Shaping a nanobody against a nucleotide kinase

The target is a nucleotide kinase, possibly one domain of it: MNALDTQVGGSHYKNMRFQPIELISLLGLDFFQGNVVKYVSRHHEKGGREDLDKARHYCQLAMSYGYGRERLPTKAQTARIAVFVSMNSLPAYTAKRFSRLISEGLMCRNWDLAMEIIDEITQGYDAQACSTDN

The starting binder is a nanobody: QVQLQESGGGLVQPGGSLRLSCAASGSLFNIVAMGWYRQDPGKGRELVALIFSDDAKIYAGSVKGRFTISRDNAKNTVYLEMSSLKPEDTAVYYCNAVRLEPDYDVPRFWGQGTQVTVSS

Here is the predicted structure of the unmutated complex.
């Protein structure tokens, strides 16, 4: 049995087709970046606004470790990000921002931009409310 | 614009093996990933395996260790080697190709599907 079949924290992660841990591994994301990916990826199906607040909080915590350098993802990394996001069954408004969040916010360690993008996703939440209630 | 032709499906007993092939043709620029999905009647398609143009690979948890995805760039063909097959692997298997376009858009192209049936 592999770890992806094992329930972690609940059934939500078991049901995702392209799991956040796979992207985290493929991109080499750190603890803070990984938690932002986790909470934004699941908010639509589980925690709603609370998950977005948690993601934003991880951005705030990460800021204490200094600024990221401008390191845009490679074409290969961009492909991984775009494919991952496309497989999360997210509304188009959220999916486009999630791809930008990972590539331009998290990977560049631009925590101010990351929080701005999370806030944009939160502002659009009412349009997706029927799919994120838990 | 992208044509995908699957082959290699069929009927096999539990514990058996099959090899699926997917030949791609047409406009293949910026195809960044290819892979296999499967679908039970009346349900959505599930990822089985995905291979990126740089050979990174993703497998569904239920097939990891039993299935292997690979590609032959000279033939624009992706393979799925399936072993230790179980009745729950019964499905129509679809080849998929993914193009990367600006603004993180990832249009997908699909084959017509090939039936895999695992039955005693």
């Amino acid at each position: 049995m592999n770890a992806l079949d094992t329930q972690v924290g609940g059934s939500h992660y078991k049901n995702m087709r392209f799991q956040p841990i796979e992207l985290i591994s493929l991109l080499g994301l750190d603890f803070f970046q990984g938690n932002v990916v986790k909470y934004v990826s699941r908010h639509h199906e589980k925690g709603g606004r609370e998950d977005l607040d948690k993601a934003r909080h991880y951005c705030q915590l990460a800021m204490s470790y200094g600024y990221g350098r401008e390191r845009l993802p490679t074409k290969a990394q961009t492909a991984r990000i775009a494919v991952f996001v496309s497989m999360n069954s997210l509304p188009a408004y959220t999916a486009k921002r999630f791809s930008r969040l990972i590539s331009e916010g998290l990977m560049c360690r631009n925590w101010d931009l990351a929080m701005e993008i999370i806030d944009e996703i939160t502002q659009g939440y009412d349009a997706q409310a029927c799919s994120t209630d838990n | 614009q992208v044509q995908l032709q699957e082959s290699g499906g069929g009927l096999v007993q539990p514990g058996g093996s099959l090899r699926l092939s997917c030949a791609a043709s047409g406009s293949l620029f910026n195809i960044v990933a290819m892979g296999w999905y499967r679908q039970d009647p009346g349900k959505g398609r599930e990822l089985v395996a995905l291979i990126f143009s740089d050979d990174a690979k993703i497998y569904a948890g239920s097939v990891k260790g039993r299935f292997t995805i690979s590609r032959d760039n000279a033939k624009n063909t992706v393979y799925l080697e399936m072993s230790s097959l179980k009745p729950e692997d019964t499905a129509v298997y679809y080849c998929n190709a993914v193009r990367l376009e600006p603004d993180y858009d990832v249009p997908r192209f699909w084959g017509q599907g090939t039936q895999v049936t695992v039955s005693s």

The site centres on the target helix carrying Ala79, Arg80, Ala82, Val83, Ser86 and Met87, flanked by Phe18 and Glu22 on one side and Lys96 through Glu104 on the other. Numbering runs sequentially along each chain, not by an antibody scheme. Every structure here is predicted, and every outcome is computed from those structures rather than measured. Each trial modifies the incumbent, the best design so far.

What happens with L50S, F52L, I58H and R108W together? In the binder's CDR2, Leu50 grazes the target's Val83, Phe52 lies against Arg80 and Val83, and Ile58 meets Phe18, Glu22 and Leu26; CDR3's Arg108 hydrogen-bonds to Ser86. The variant is predicted to bind far more weakly. No reliable pose emerges, so we cannot single out a cause.

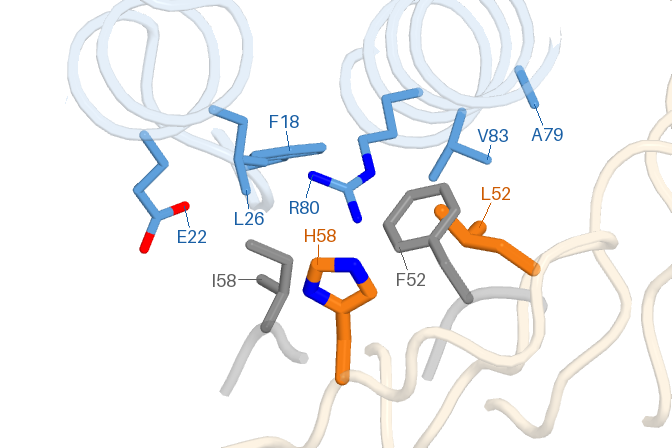
F52L and I58H near the target's Phe18, Glu22, Arg80 and Val83, with old side chains gray, new ones orange and target residues blue. In every panel, a dashed line is a polar contact in that particular model; the text counts only contacts that most of the models share.

What about F52G with D54I, where the binder's Phe52 covers Arg80 and Val83 and its Asp54 forms a salt bridge with Arg80? This pair is predicted to destabilize the complex greatly. The model finds no convincing arrangement, plausibly because Arg80 loses both a ring and a countercharge.

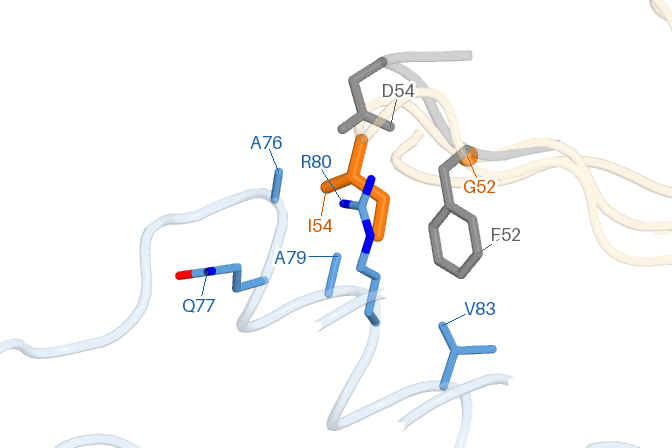
F52G and D54I laid onto the earlier pose, near the target's Ala79, Arg80 and Val83.

How do F52Y, A56G, I58R and D103E fare? Binder residues Phe52 and Ile58 pack as before, Ala56 brushes Leu26 and Arg80, and Asp103 rests against Lys96. The design is predicted to bind more tightly and becomes the incumbent. In a shifted pose, Tyr52 also reaches Ala79, Gly56 skims Arg80, and Glu103 pairs with Lys96. Arg58 forms a salt bridge with Glu22, while framework Lys64 loses its own. Charge matching may help, though no replacement is isolated.

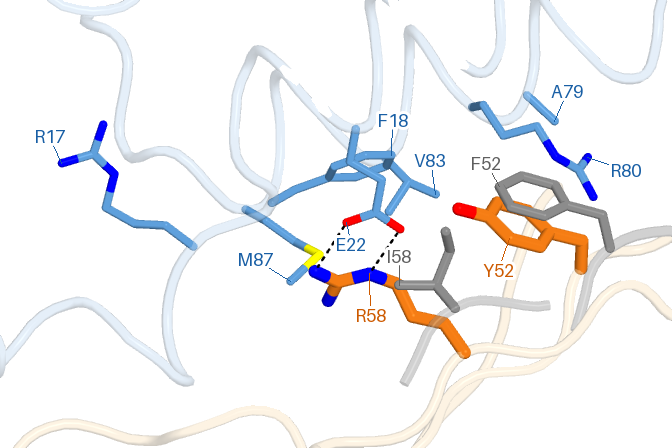
I58R and F52Y beside the target's Phe18, Glu22, Ala79, Arg80 and Val83.

What follows from D105S and R108D in CDR3? Asp105 has no lasting contact, while Arg108 hydrogen-bonds to the side chain and backbone of the target's Ser86. The replacements are predicted to stabilize the complex, and both are kept. Asp108 retains a hydrogen bond to Ser86, and Ser105 just reaches Lys96. These contacts do not explain the gain.

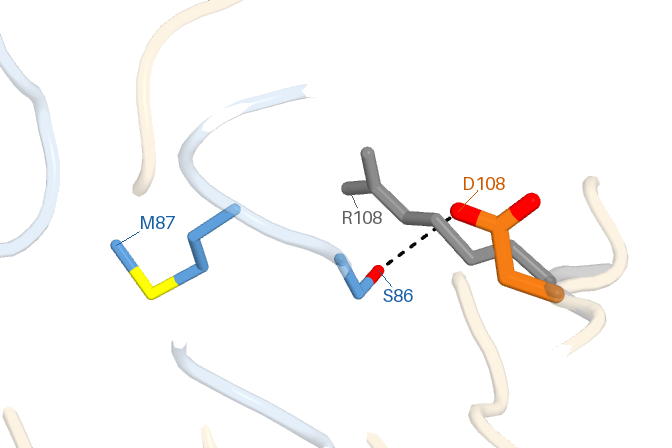
R108D beside the target's Ser86 and Met87.

Now what of Y52F and S105R, given that Tyr52 covers the target's Ala79, Arg80 and Val83 and Ser105 grazes Lys96? The variant is predicted to bind more weakly. Phe52 keeps the same partners, and Arg105 finds none. The missing hydroxyl could matter, as could a positive charge near Lys96.

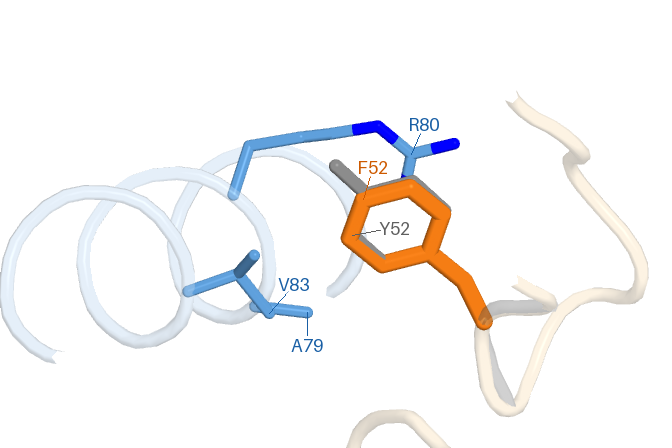
Y52F near the target's Ala79, Arg80 and Val83, with the old binder laid onto the new pose.

Where do Y104W and D108G lead? The binder's Tyr104 lies along Lys96, Ser99, Arg100, Ser103 and Glu104, hydrogen-bonding to the last, and Asp108 bonds to Ser86. Together they are predicted to destabilize the complex. Trp104 keeps Ser99 but turns toward Thr78 and Ile81, and Gly108 loses contact. Giving up both hydrogen bonds is a likely cost.

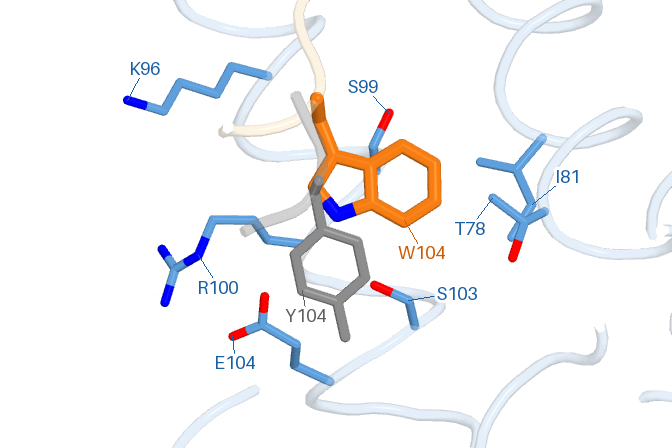
Y104W among the target's Thr78, Ile81, Ser99, Arg100 and Glu104.

And E103D with P107Y? In the incumbent, Glu103 now only brushes the target's Lys96, and Pro107 has no steady partner. This design is predicted to bind more tightly and takes over. Asp103 packs against Lys96 and forms a salt bridge, while the binder's Leu100 settles onto Thr78 and Ala82. Tyr107 makes no lasting contact, so either replacement may act by reshaping CDR3.

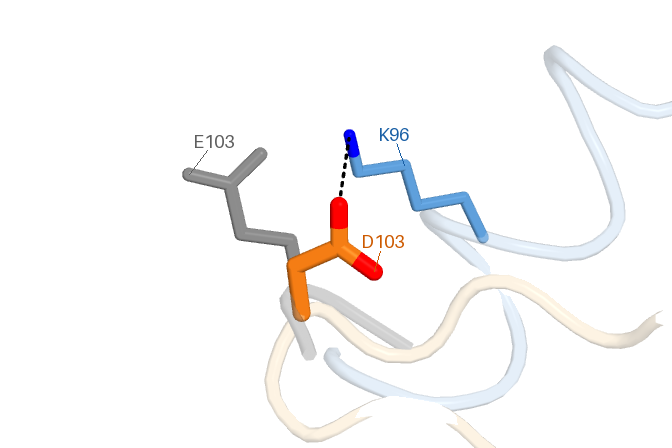
E103D beside the target's Lys96.

What do V98I and D103N do, with CDR3's Val98 against the target's Ser86 and Asp103 paired with Lys96? Predicted binding is essentially unchanged, and the incumbent stays. Ile98 extends to Val83, while Asn103 touches Lys96 without a salt bridge. Either that bridge is worth little or added packing offsets its loss.

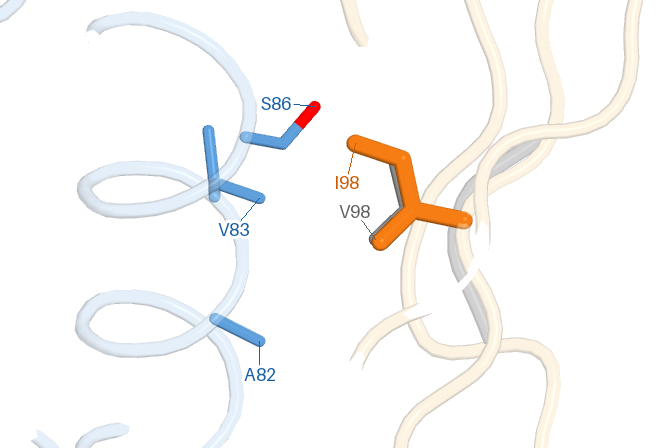
V98I near the target's Ala82, Val83 and Ser86.

How about V32A, R58D, L100F and Y104D? CDR1's Val32 touches Ala79; Arg58 engages the Arg17 backbone, Phe18, Met87 and Glu22; Leu100 covers Thr78 and Ala82; and Tyr104 bonds to Glu104. The set is predicted to destabilize the complex severely. Ala32 and Phe100 keep those positions' partners, but Asp58 disengages and Asp104 sits close to Glu104. Putting acids where the target offers glutamates probably does much of the harm.

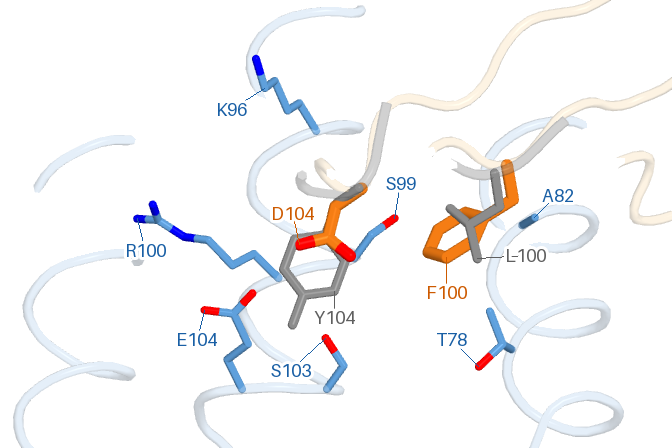
Y104D and L100F near the target's Thr78, Ala82, Ser99, Arg100 and Glu104.

What comes of D54P and L100V, when Asp54 pairs with the target's Arg80 and Leu100 spans Thr78 and Ala82? The variant is predicted to bind more weakly. Pro54 rests on Ala76, and the shorter Val100 reaches only Ala82. The lost salt bridge and reduced packing may both contribute.

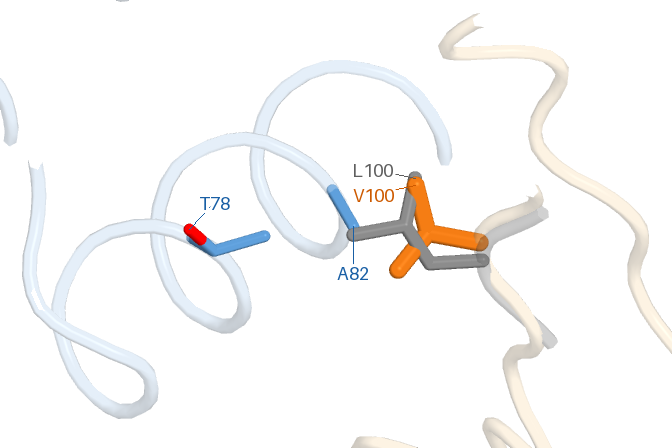
L100V beside the target's Thr78 and Ala82.

What if we make A33F, Y52I, V106F and D108I? The binder's Ala33 grazes Val83, Tyr52 covers Ala79, Arg80 and Val83, Val106 meets Ala82 and Val85, and Asp108 bonds to Ser86. These are predicted to destabilize the complex sharply. Phe33 presses onto Ala82, Val83 and Ser86 as the pose moves. Ile52 loses Ala79, Phe106 loses Ala82, and Val98, Leu100 and Ile108 come away. The added bulk seems to displace existing packing.

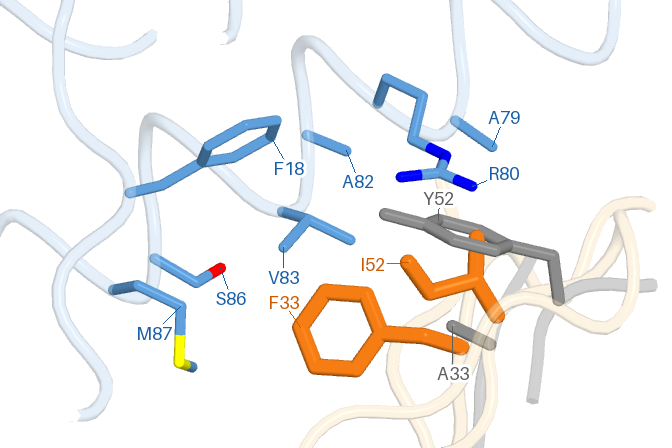
Y52I and A33F near the target's Ala79, Arg80, Ala82, Val83 and Ser86.

How does the complex respond to Y52R and V106I, with Tyr52 against the target's Arg80 and Val106 against Ala82 and Val85? The design is predicted to bind much more weakly. No dependable pose remains, though repulsion between Arg52 and Arg80 is a reasonable guess.

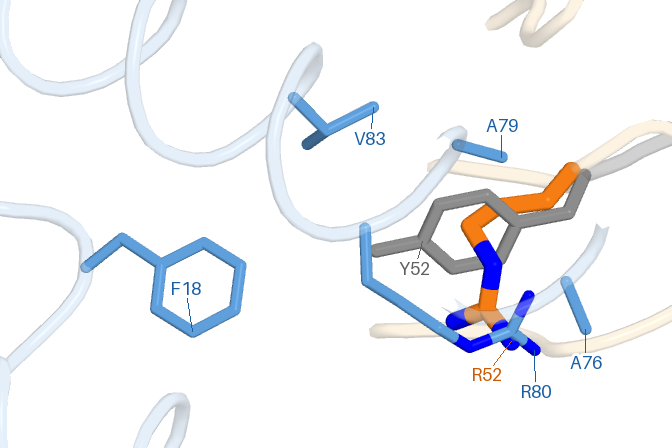
Y52R laid onto the earlier pose, near the target's Ala79, Arg80 and Val83.

And Y52G with Y104W, replacing the binder's tyrosines that face Val83 and Glu104? The pair is predicted to destabilize the complex heavily. Its placement is uncertain. Since an earlier Trp104 variant kept a pose, removing the ring at 52 is the likelier cause.

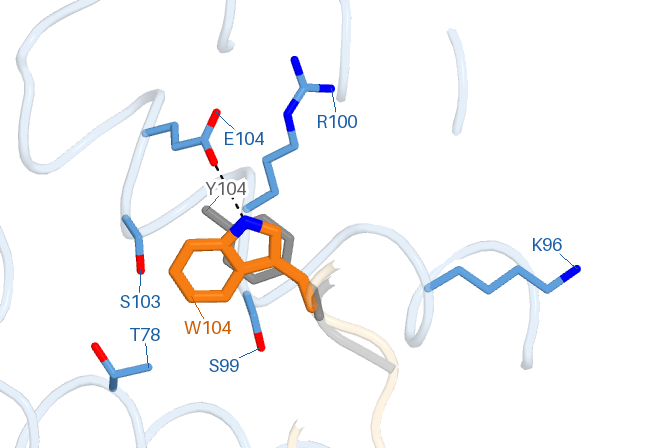
Y104W near the target's Lys96, Ser99, Arg100 and Glu104.

What about Y104N and D108Q, where Tyr104 stretches from the target's Lys96 to Glu104 and Asp108 bonds to Ser86? This variant is predicted to bind far more weakly. Gln108 still hydrogen-bonds to Ser86, through its backbone, but Asn104 touches only Ser99. That points toward the loss of tyrosine's broad face and reach.

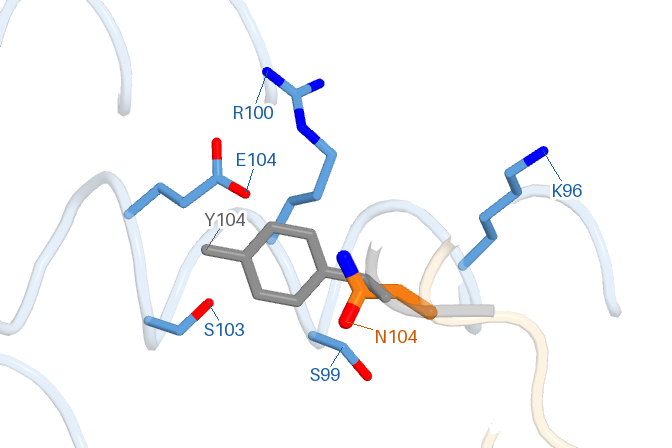
Y104N near the target's Lys96, Ser99, Arg100 and Glu104.

What results from Y52H, R58Y, D103S and S105K? Tyr52 covers Ala79, Arg80 and Val83, Arg58 pairs with Glu22, and Asp103 and Ser105 face Lys96. The replacements are predicted to destabilize the complex greatly. His52 hydrogen-bonds to Arg80 but leaves Ala79, Tyr58 merely skims Met16, and Ser103 and Lys105 lack steady partners. Losing both salt bridges probably contributes.

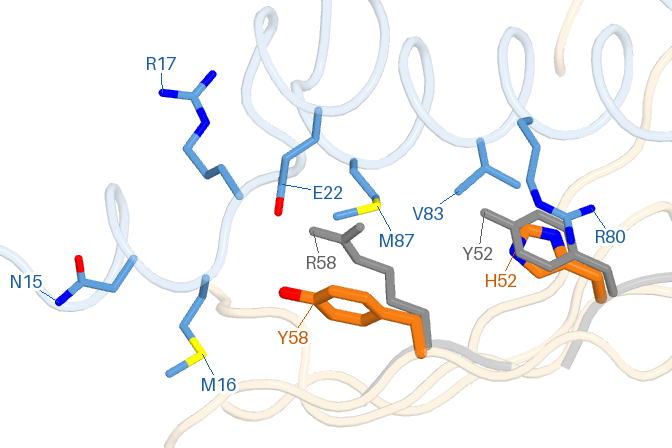
R58Y and Y52H near the target's Met16, Arg17, Glu22, Arg80 and Val83.

The best design overall carries F52Y, A56G, I58R, D105S, P107Y and R108D, with Asp103 restored. Its interface is modelled confidently, and it is predicted to bind far more tightly than the start: QVQLQESGGGLVQPGGSLRLSCAASGSLFNIVAMGWYRQDPGKGRELVALIYSDDGKRYAGSVKGRFTISRDNAKNTVYLEMSSLKPEDTAVYYCNAVRLEPDYSVYDFWGQGTQVTVSS

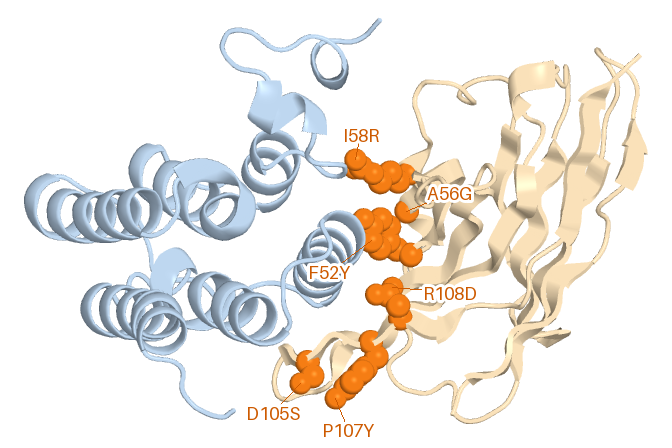
The final complex, with the target pale blue, the binder pale orange and side chains that differ from the start as orange spheres.

So what does this target want? The predictions favor tyrosine at binder position 52, over Ala79, Arg80 and Val83, and at 104, reaching Glu104. They favor Arg58 opposite Glu22, Asp54 opposite Arg80, and Asp108 bonding to Ser86. Position 103 suits aspartate beside Lys96, although asparagine is tolerated alongside Ile98. Moderate aliphatic side chains at 32, 98, 100 and 106 cover the central helix.

The predictions disfavor like charges facing Glu22, Arg80 or Glu104, loss of either tyrosine ring, and extra bulk against the helix. Because replacements always come in groups, each single-position preference remains an inference.